The target was a DUF177 domain-containing protein from Helicobacter.

Target sequence: MRIAFRKVYSGPKEIHCELDVDSSYIDEHEKAFLSGNIERVSPKLVKFQGKLYAKLELICVKSGEPFYKVIEQDLTLYFSDGIWNIQSQTLAIESLDVIEFFDGFIDFDFVLKSEIESIRLDYNVKE

Starting minibinder: SLAREIRREKLEIYLAKAKKKLMYLKMQLAESRDGEVSEKRRDRIREIEAYIVSFTEQIEALN

Here is the predicted structure of the unmutated complex.
């Protein structure tokens, strides 16, 4: 799912993005989606605020054994239409939260894949 | 001191955010097919790597 920056307005708009089982990032026993709102916060900046849901097969770092985990977390992200000028804003926390796109679109499939990859690379331990 | 602990917590938040941004940039670079866009992303990667080093050193200096 891709949304043009120019079509995002200042009022909140609901969005839902779910990965297809046939993608290279999840299998038939896994699931992942983003659900929340987007809204324009400045001429070049869009905010997402919502939730990430994922049911993933992970590898326990202590035992090396696979296990399934359900992850539900609040997620706030910012998207920039082009380069977000971090050099003019010394260590501003907002500049580290900004995901830059260069083709005029927010690619929510990419965002969701990236969040899943972050979870897979994290320190996972079977409970 | 309280001021030191507040500074440490803030730096740890920044470090975590920088590491996540680095992961995003590397994944974007892997998908990029435009040479000019790829070069901009490599520049951003180097910049974020430098921030990670700086935050790590600052946290260590507070120990």
């Amino acid at each position: 799912m891709r949304i043009a920056f120019r079509k995002v307005y200042s009022g909140p708009k609901e969005i839902h993005c779910e990965l297809d089982v046939d993608s290279s990032y999840i299998d038939e026993h896994e699931k992942a989606f983003l659900s929340g709102n987007i809204e324009r916060v400045s001429p070049k900046l869009v905010k997402f605020q919502g939730k990430l849901y994922a049911k993933l097969e992970l590898i326990c770092v202590k035992s090396g054994e696979p296990f399934y985990k359900v992850i539900e977390q609040d997620l706030t992200l910012y998207f920039s239409d082009g380069i977000w000028n971090i050099q003019s804003q010394t260590l501003a926390i907002e500049s580290l939260d900004v995901i830059e796109f260069f083709d005029g679109f927010i690619d929510f499939d990419f965002v969701l894949k990236s969040e899943i990859e972050s979870i897979r690379l994290d320190y996972n331990v079977k409970e | 001191s309280l001021a030191r602990e507040i500074r440490r917590e803030k730096l740890e938040i920044y470090l975590a955010k920088a590491k996540k941004k680095l992961m995003y940039l590397k994944m974007q670079l892997a998908e990029s097919r435009d040479g000019e866009v790829s070069e901009k992303r490599r520049d951003r990667i180097r910049e974020i790597e430098a921030y990670i080093v700086s935050f790590t050193e600052q946290i260590e200096a507070l120990n």

All structures, and every verdict on binding, were computed rather than measured.

## Mutant 1

The edit Tyr24→Arg replaced a tyrosine on the binder's first helix that lay against target Ile99, Phe110 and Ser114 and hydrogen-bonded to Glu115 and the Val111 backbone. With it introduced, predicted affinity rose sharply. Arginine kept the packing and bonded instead to the backbone of target Leu96. Its charge probably suited the acidic neighbours Asp97 and Glu115. This mutant became the template for further edits.

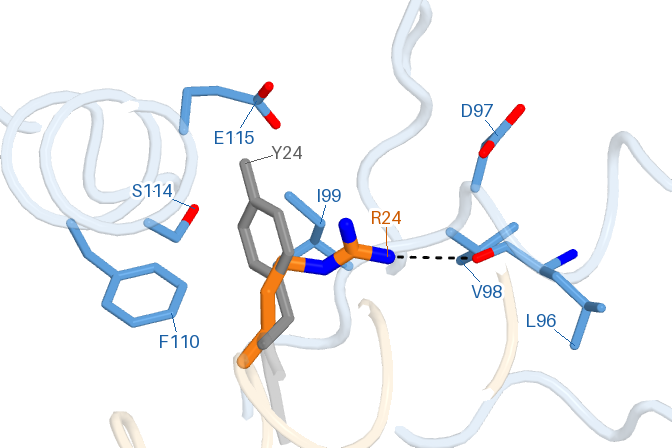
Tyr24→Arg near Leu96, Ile99 and Phe110, with the old side chain gray, the new one orange and target residues blue. Each close-up shows one of several predicted models, with close polar atoms joined by dashes; the text goes by what most predictions agree on, which may be fewer bonds.

## Mutant 2

Lys20→His, a turn earlier, changed a lysine that paired with target Glu115 and touched Ser118. Set against the template, the variant was a weaker predicted binder and was dropped. Histidine kept only the Ser118 contact, so the lost salt bridge was a likely cost.

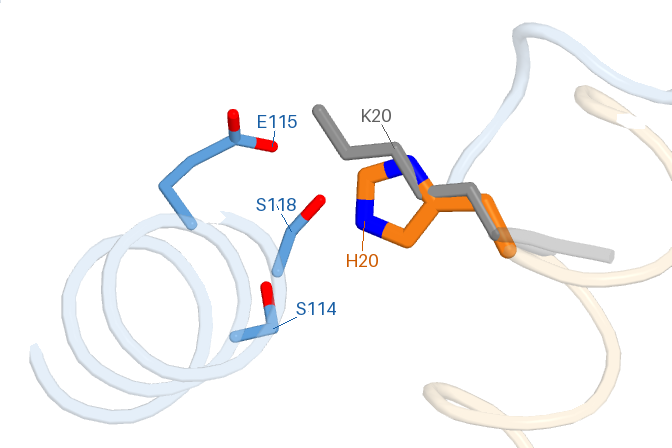
Lys20→His beside target Glu115 and Ser118.

## Mutant 3

Lys17→Gly and Glu31→Asp both lay in helix 1. Lys17 had rested on target Leu96 and formed a salt bridge with Asp97, while Glu31 sat near the like-charged Asp107. With both present, the binder's hold was predicted to loosen, and the template stayed. Gly17 hardly reached Asp97, and Asp31 had no lasting partner. Binder Arg24 gained salt bridges, but these apparently could not offset the missing lysine or glycine's poor helix propensity.

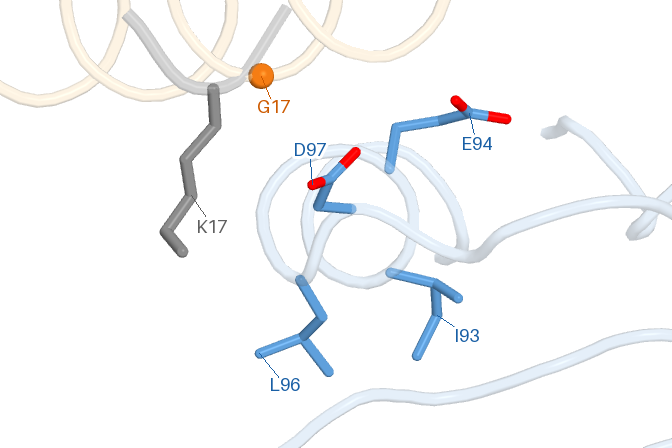
Lys17→Gly beside target Leu96 and Asp97.

## Mutant 4

Met27→Tyr came with Arg41→Val. Met27, on helix 1, had spanned target Phe110, Lys113, Ser114 and Glu117; Arg41, on helix 2, touched Phe102 and bonded to the Glu100 backbone. Applied to the template, the pair was computed to be roughly neutral and was not kept. Tyr27 touched only Phe110, and Val41 only Phe102. New packing of binder Leu25 and Arg44 against that Phe102 ring may have compensated.

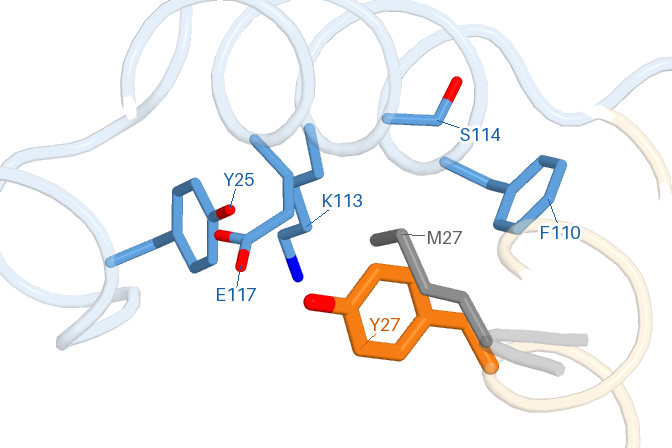
Met27→Tyr among target Phe110, Lys113 and Glu117.

## Mutant 5

Met27→Ile altered only the methionine lying along the target helix from Phe110 to Glu117. With this edit, modelled affinity fell, so methionine stayed. Isoleucine lost target Lys113, and binder Met23 lost target Leu121. The previous mutant had tolerated both losses, so a poor fit of the β-branched side chain may have mattered more.

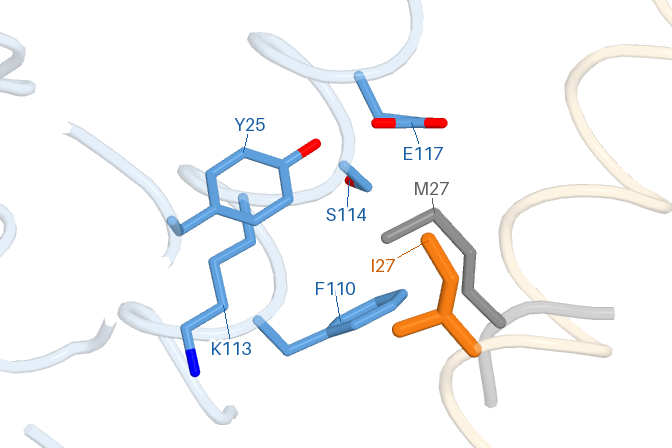
Met27→Ile against target Phe110, Ser114 and Glu117.

## Mutant 6

Arg24→Asp removed the arginine bonded to the target's Leu96 backbone, and Ile48→Val trimmed a helix 2 residue with no stable target contact. The variant was predicted to bind more weakly than the template and was discarded. Asp24 touched target Phe110 and bonded to Ser114 but lost Leu96 and Ile99; Val48 remained unengaged. A short, negative side chain in acidic surroundings was the likelier cause.

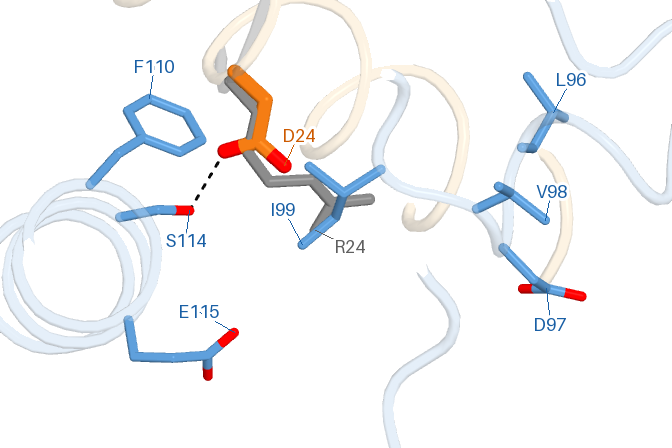
Arg24→Asp near target Ile99, Phe110 and Ser114.

## Mutant 7

Lys17→Leu replaced the partner of target Asp97, while Met23→Thr shortened a helix 1 residue covering target Ser114, Glu117, Ser118 and Leu121. Given both edits, the computed hold loosened greatly, and neither was kept. Leu17 lay on target Ile93 and Leu96 without a salt bridge, and Thr23 reached only Glu117. Lost charge pairing and lost packing could both have contributed.

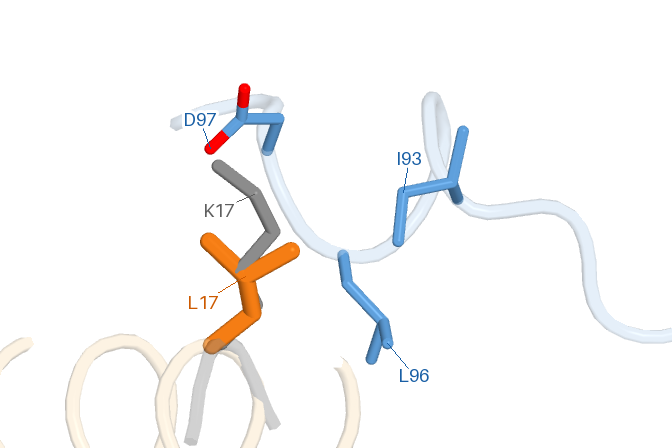
Lys17→Leu beside target Ile93, Leu96 and Asp97.

## Mutant 8

Tyr14→His changed a helix 1 residue resting on target Ile93, and Arg24→Lys changed the one bonded to the Leu96 backbone. Together they were about neutral for predicted binding, and the template stood. His14 hydrogen-bonded to target Glu94, while Lys24 preserved arginine's packing and paired with Glu115. This suggested that either long, positive side chain could serve at position 24.

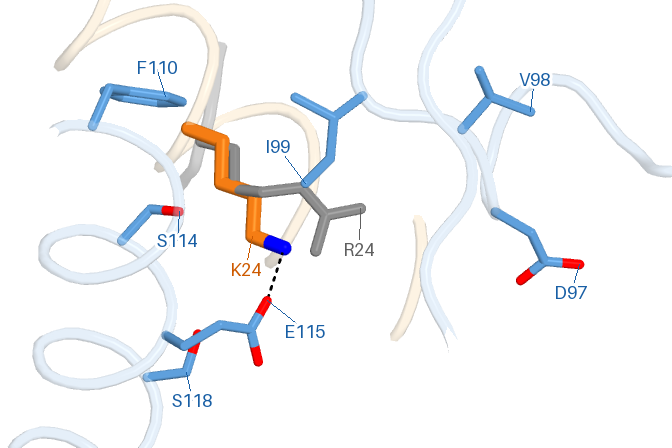
Arg24→Lys near target Ile99, Phe110 and Glu115.

## Mutant 9

Lys17→Arg was combined with Tyr51→Met. The lysine had engaged target Leu96 and Asp97, whereas the tyrosine, on helix 2, only grazed Ile86. With these introduced, predicted affinity rose, giving a new template. Arg17 retained the Asp97 salt bridge and Leu96 contact and added a bond to the target's Ile93 backbone. Met51 settled on target Ala92 and Leu96. Either the extra hydrogen bond or the fuller hydrophobic cover could explain the gain.

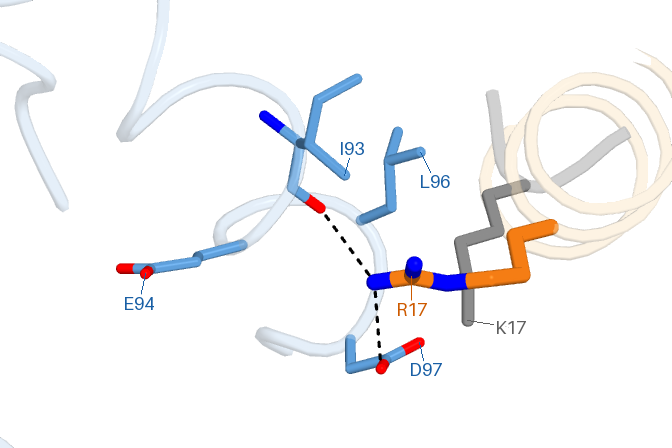
Lys17→Arg beside target Ile93, Leu96 and Asp97.

## Mutant 10

Val37→Ile and Arg41→Ile changed helix 2 residues that both touched target Phe102, the arginine also bonding to the Glu100 backbone. The variant was modelled as about equivalent to the template and was not adopted. Both isoleucines met Phe102, and Ile37 also reached target Asp103. The backbone bond vanished, perhaps balanced by a new salt bridge from binder Lys21 to target Glu100.

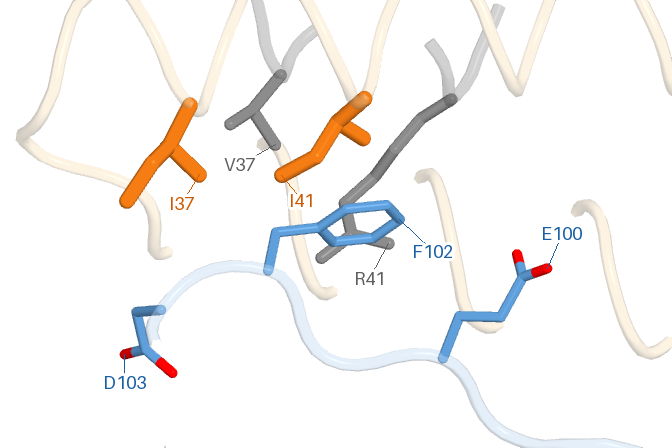
Val37→Ile and Arg41→Ile around target Glu100, Phe102 and Asp103.

## Mutant 11

Arg17→Tyr replaced the charge paired with target Asp97, and Met27→Leu replaced the methionine spanning Phe110 to Glu117. With both in place, the hold was predicted to loosen markedly, and the pair was rejected. Tyr17 lay against target Ile93, Leu96 and Asp97 but could form no salt bridge, and Leu27 missed Lys113. Both edits echoed earlier setbacks, so either might have been responsible.

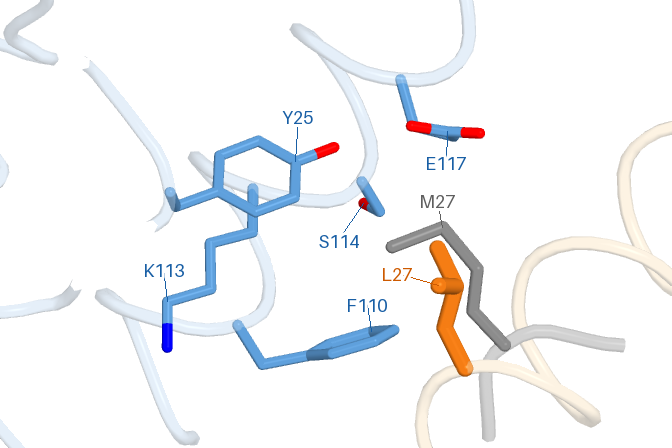
Met27→Leu among target Phe110, Lys113 and Glu117.

## Mutant 12

Arg44→Met changed a helix 2 arginine that paired with target Glu100 and bonded to the Trp84 backbone. Applied to the template, it left computed binding about level, and arginine stayed. Methionine leaned on target Glu100 and Phe102, while binder Lys21 took over the salt bridge, plausibly an even trade.

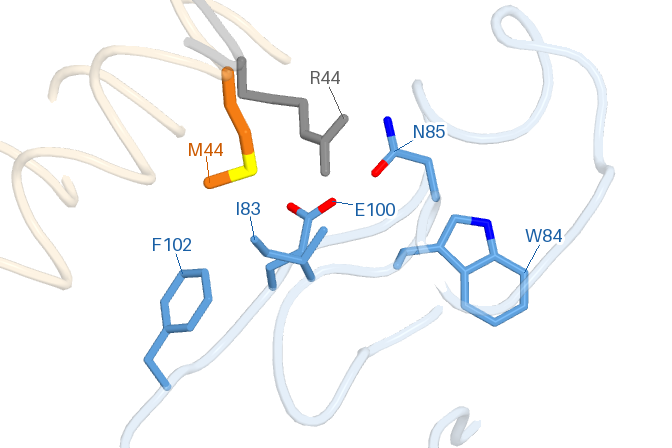
Arg44→Met near target Trp84, Glu100 and Phe102.

## Mutant 13

Arg24→Tyr restored the starting residue where arginine touched target Leu96, Ile99, Phe110 and Ser114. With the reversion, predicted affinity fell steeply, so Arg24 was retained. Tyrosine packed well and hydrogen-bonded to target Glu115, but lacked the Leu96 backbone bond. Since lysine had managed without that bond, positive charge seemed the more important difference.

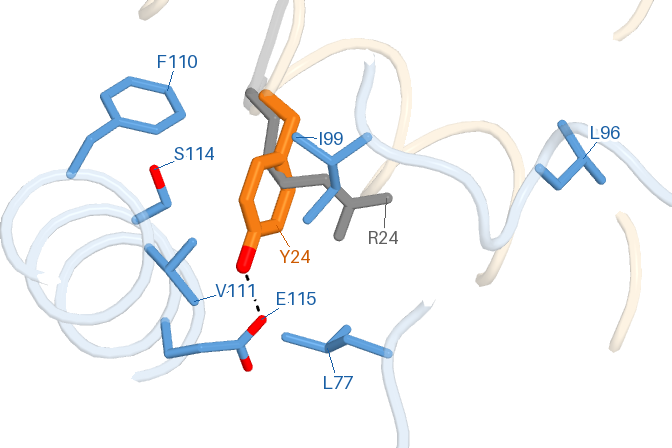
Arg24→Tyr near target Ile99, Phe110 and Glu115.

## Mutant 14

Tyr14→Gln removed the ring on target Ile93, and Arg41→Ile replaced the arginine at Glu100 and Phe102. Set against the template, this variant was a stronger predicted binder and took its place. Gln14 hydrogen-bonded to target Glu94, Ile41 stayed on Phe102, and binder Arg17 gained a salt bridge to Glu94. Ile41 had already appeared in a neutral pair, which hinted that the Glu94 network helped, though neither edit was tested alone.

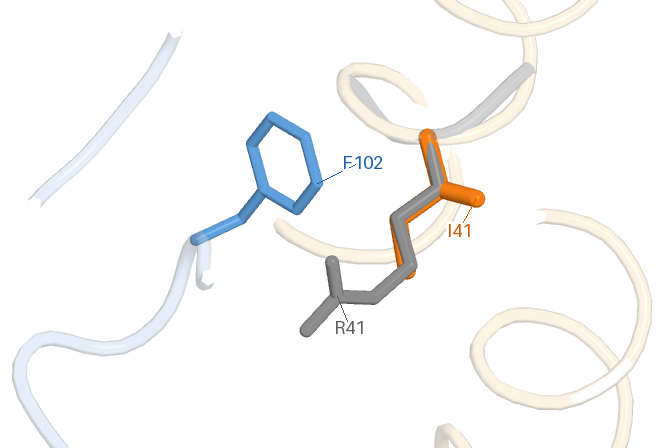
Arg41→Ile at target Phe102, with the old binder laid onto the new pose.

## Mutant 15

Lys21→Leu accompanied Arg24→Tyr in helix 1. Lys21 had bonded to the backbones of target Ser95 and Val98, touched Leu96 and paired with Glu100; Arg24 lay on Ile99 and Ser114. Under both edits the modelled hold loosened greatly, and the template stayed. Leu21 merely touched Glu100, while Tyr24 added Phe110 and a bond to Glu115. Tyrosine alone had been very costly, so the price of losing Lys21's polar contacts remained uncertain.

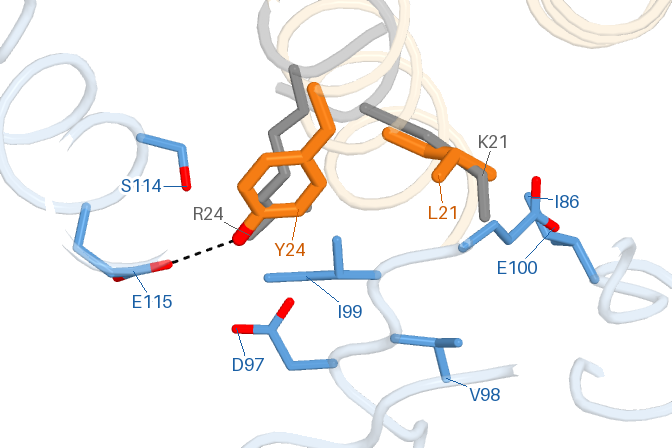
Lys21→Leu and Arg24→Tyr near target Val98, Glu100 and Glu115.

## Mutant 16

Lys20→Leu replaced the partner of target Glu115, and Gln28→Met changed a helix 1 residue that touched Phe110 and bonded to the Glu100 backbone. The pair was essentially neutral in the prediction and was not carried forward. Leu20 only brushed target Ser118, but Met28 nestled among Phe101, Phe102 and Phe110. That hydrophobic packing may have repaid the lost polar bonds.

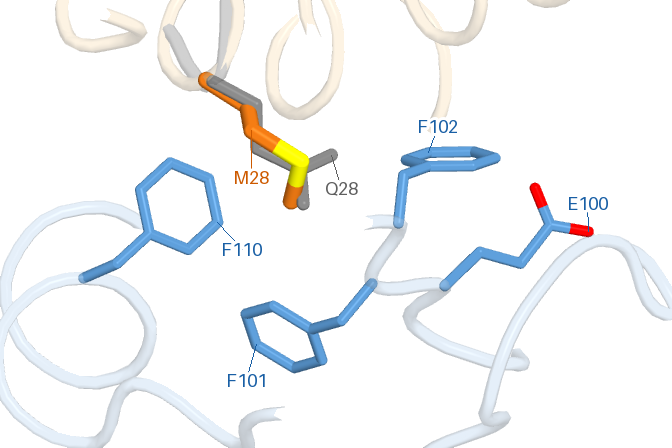
Gln28→Met among target Phe101, Phe102 and Phe110.

## Mutant 17

Arg44→Val and Ile48→Tyr lay a turn apart on helix 2. Arg44 had engaged target Ile83, Trp84, Asn85, Glu100 and Phe102, while Ile48 scarcely reached Leu96. With these introduced, computed affinity dropped sharply, and both were discarded. Tyr48 bonded to target Ser95 and touched Leu96, but Val44 made no stable contact. As methionine had been tolerated at 44, lost reach seemed a likelier cause than lost charge, although the bulky tyrosine might also have hurt.

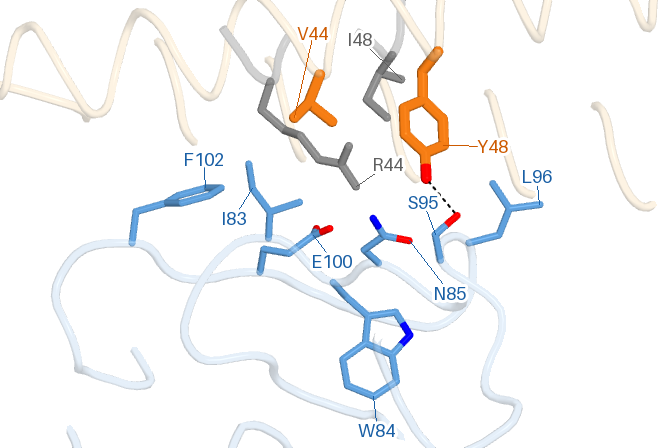
Arg44→Val and Ile48→Tyr near target Trp84, Ser95, Leu96 and Glu100.

## Mutant 18

Glu31→Gln neutralised a helix 1 glutamate that paired with target Lys113 but sat near Asp107. The variant was predicted to bind about as well as the template, which was retained. Glutamine only skimmed target Asp107 and Phe110, so the losses of an attraction and a repulsion probably cancelled.

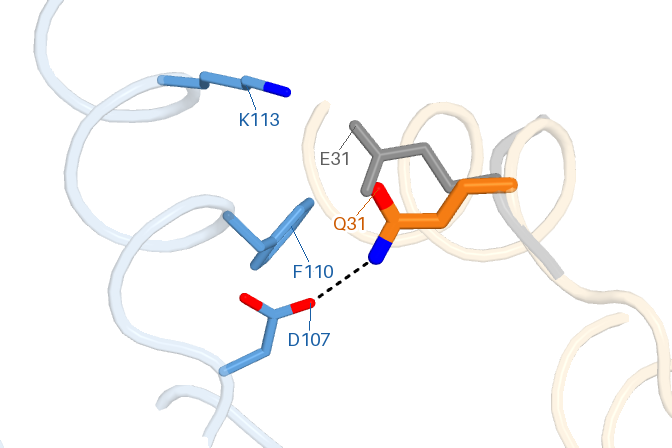
Glu31→Gln near target Asp107, Phe110 and Lys113.

## The final design

Mutant 14 was the best overall, with far better predicted binding than the start and a confidently modelled interface. It carried Tyr14→Gln, Lys17→Arg, Tyr24→Arg, Arg41→Ile and Tyr51→Met.

Final sequence: SLAREIRREKLEIQLARAKKKLMRLKMQLAESRDGEVSEKIRDRIREIEAMIVSFTEQIEALN

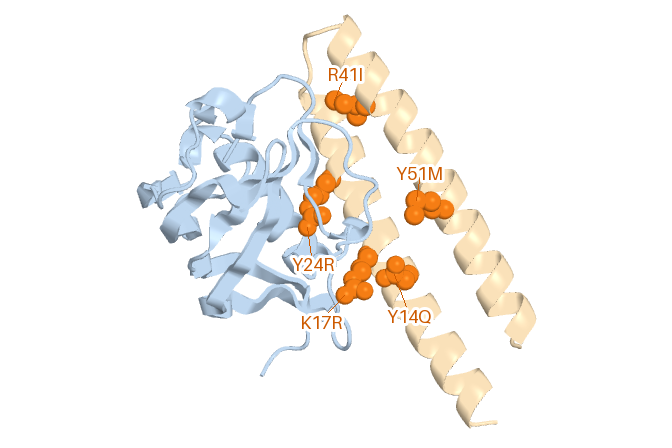
The final complex, with the target pale blue, the binder pale orange and side chains that differ from the start as orange spheres.

## What the target wanted

The predictions favored long, positive side chains along binder helix 1, facing the target's acidic Glu94, Asp97, Glu100 and Glu115. The evidence was clearest for Arg24, where lysine also seemed acceptable. It extended to Lys20 and, through paired edits, to Arg17 and possibly Lys21, with Gln14 adding a polar contact nearby.

Around these charges, the favored design laid Met23 and Met27 along the target helix, Val37 and Ile41 on target Phe102, and Met51 on target Leu96. Binder position 44 appeared to need length more than charge, while position 31 tolerated a neutral amide.

The predictions argued against tyrosine at 24, histidine at 20 and isoleucine at 27. Less certainly, because the edits came in pairs, they disfavored aspartate at 24, an uncharged residue at 17, and short side chains at 23 or 44.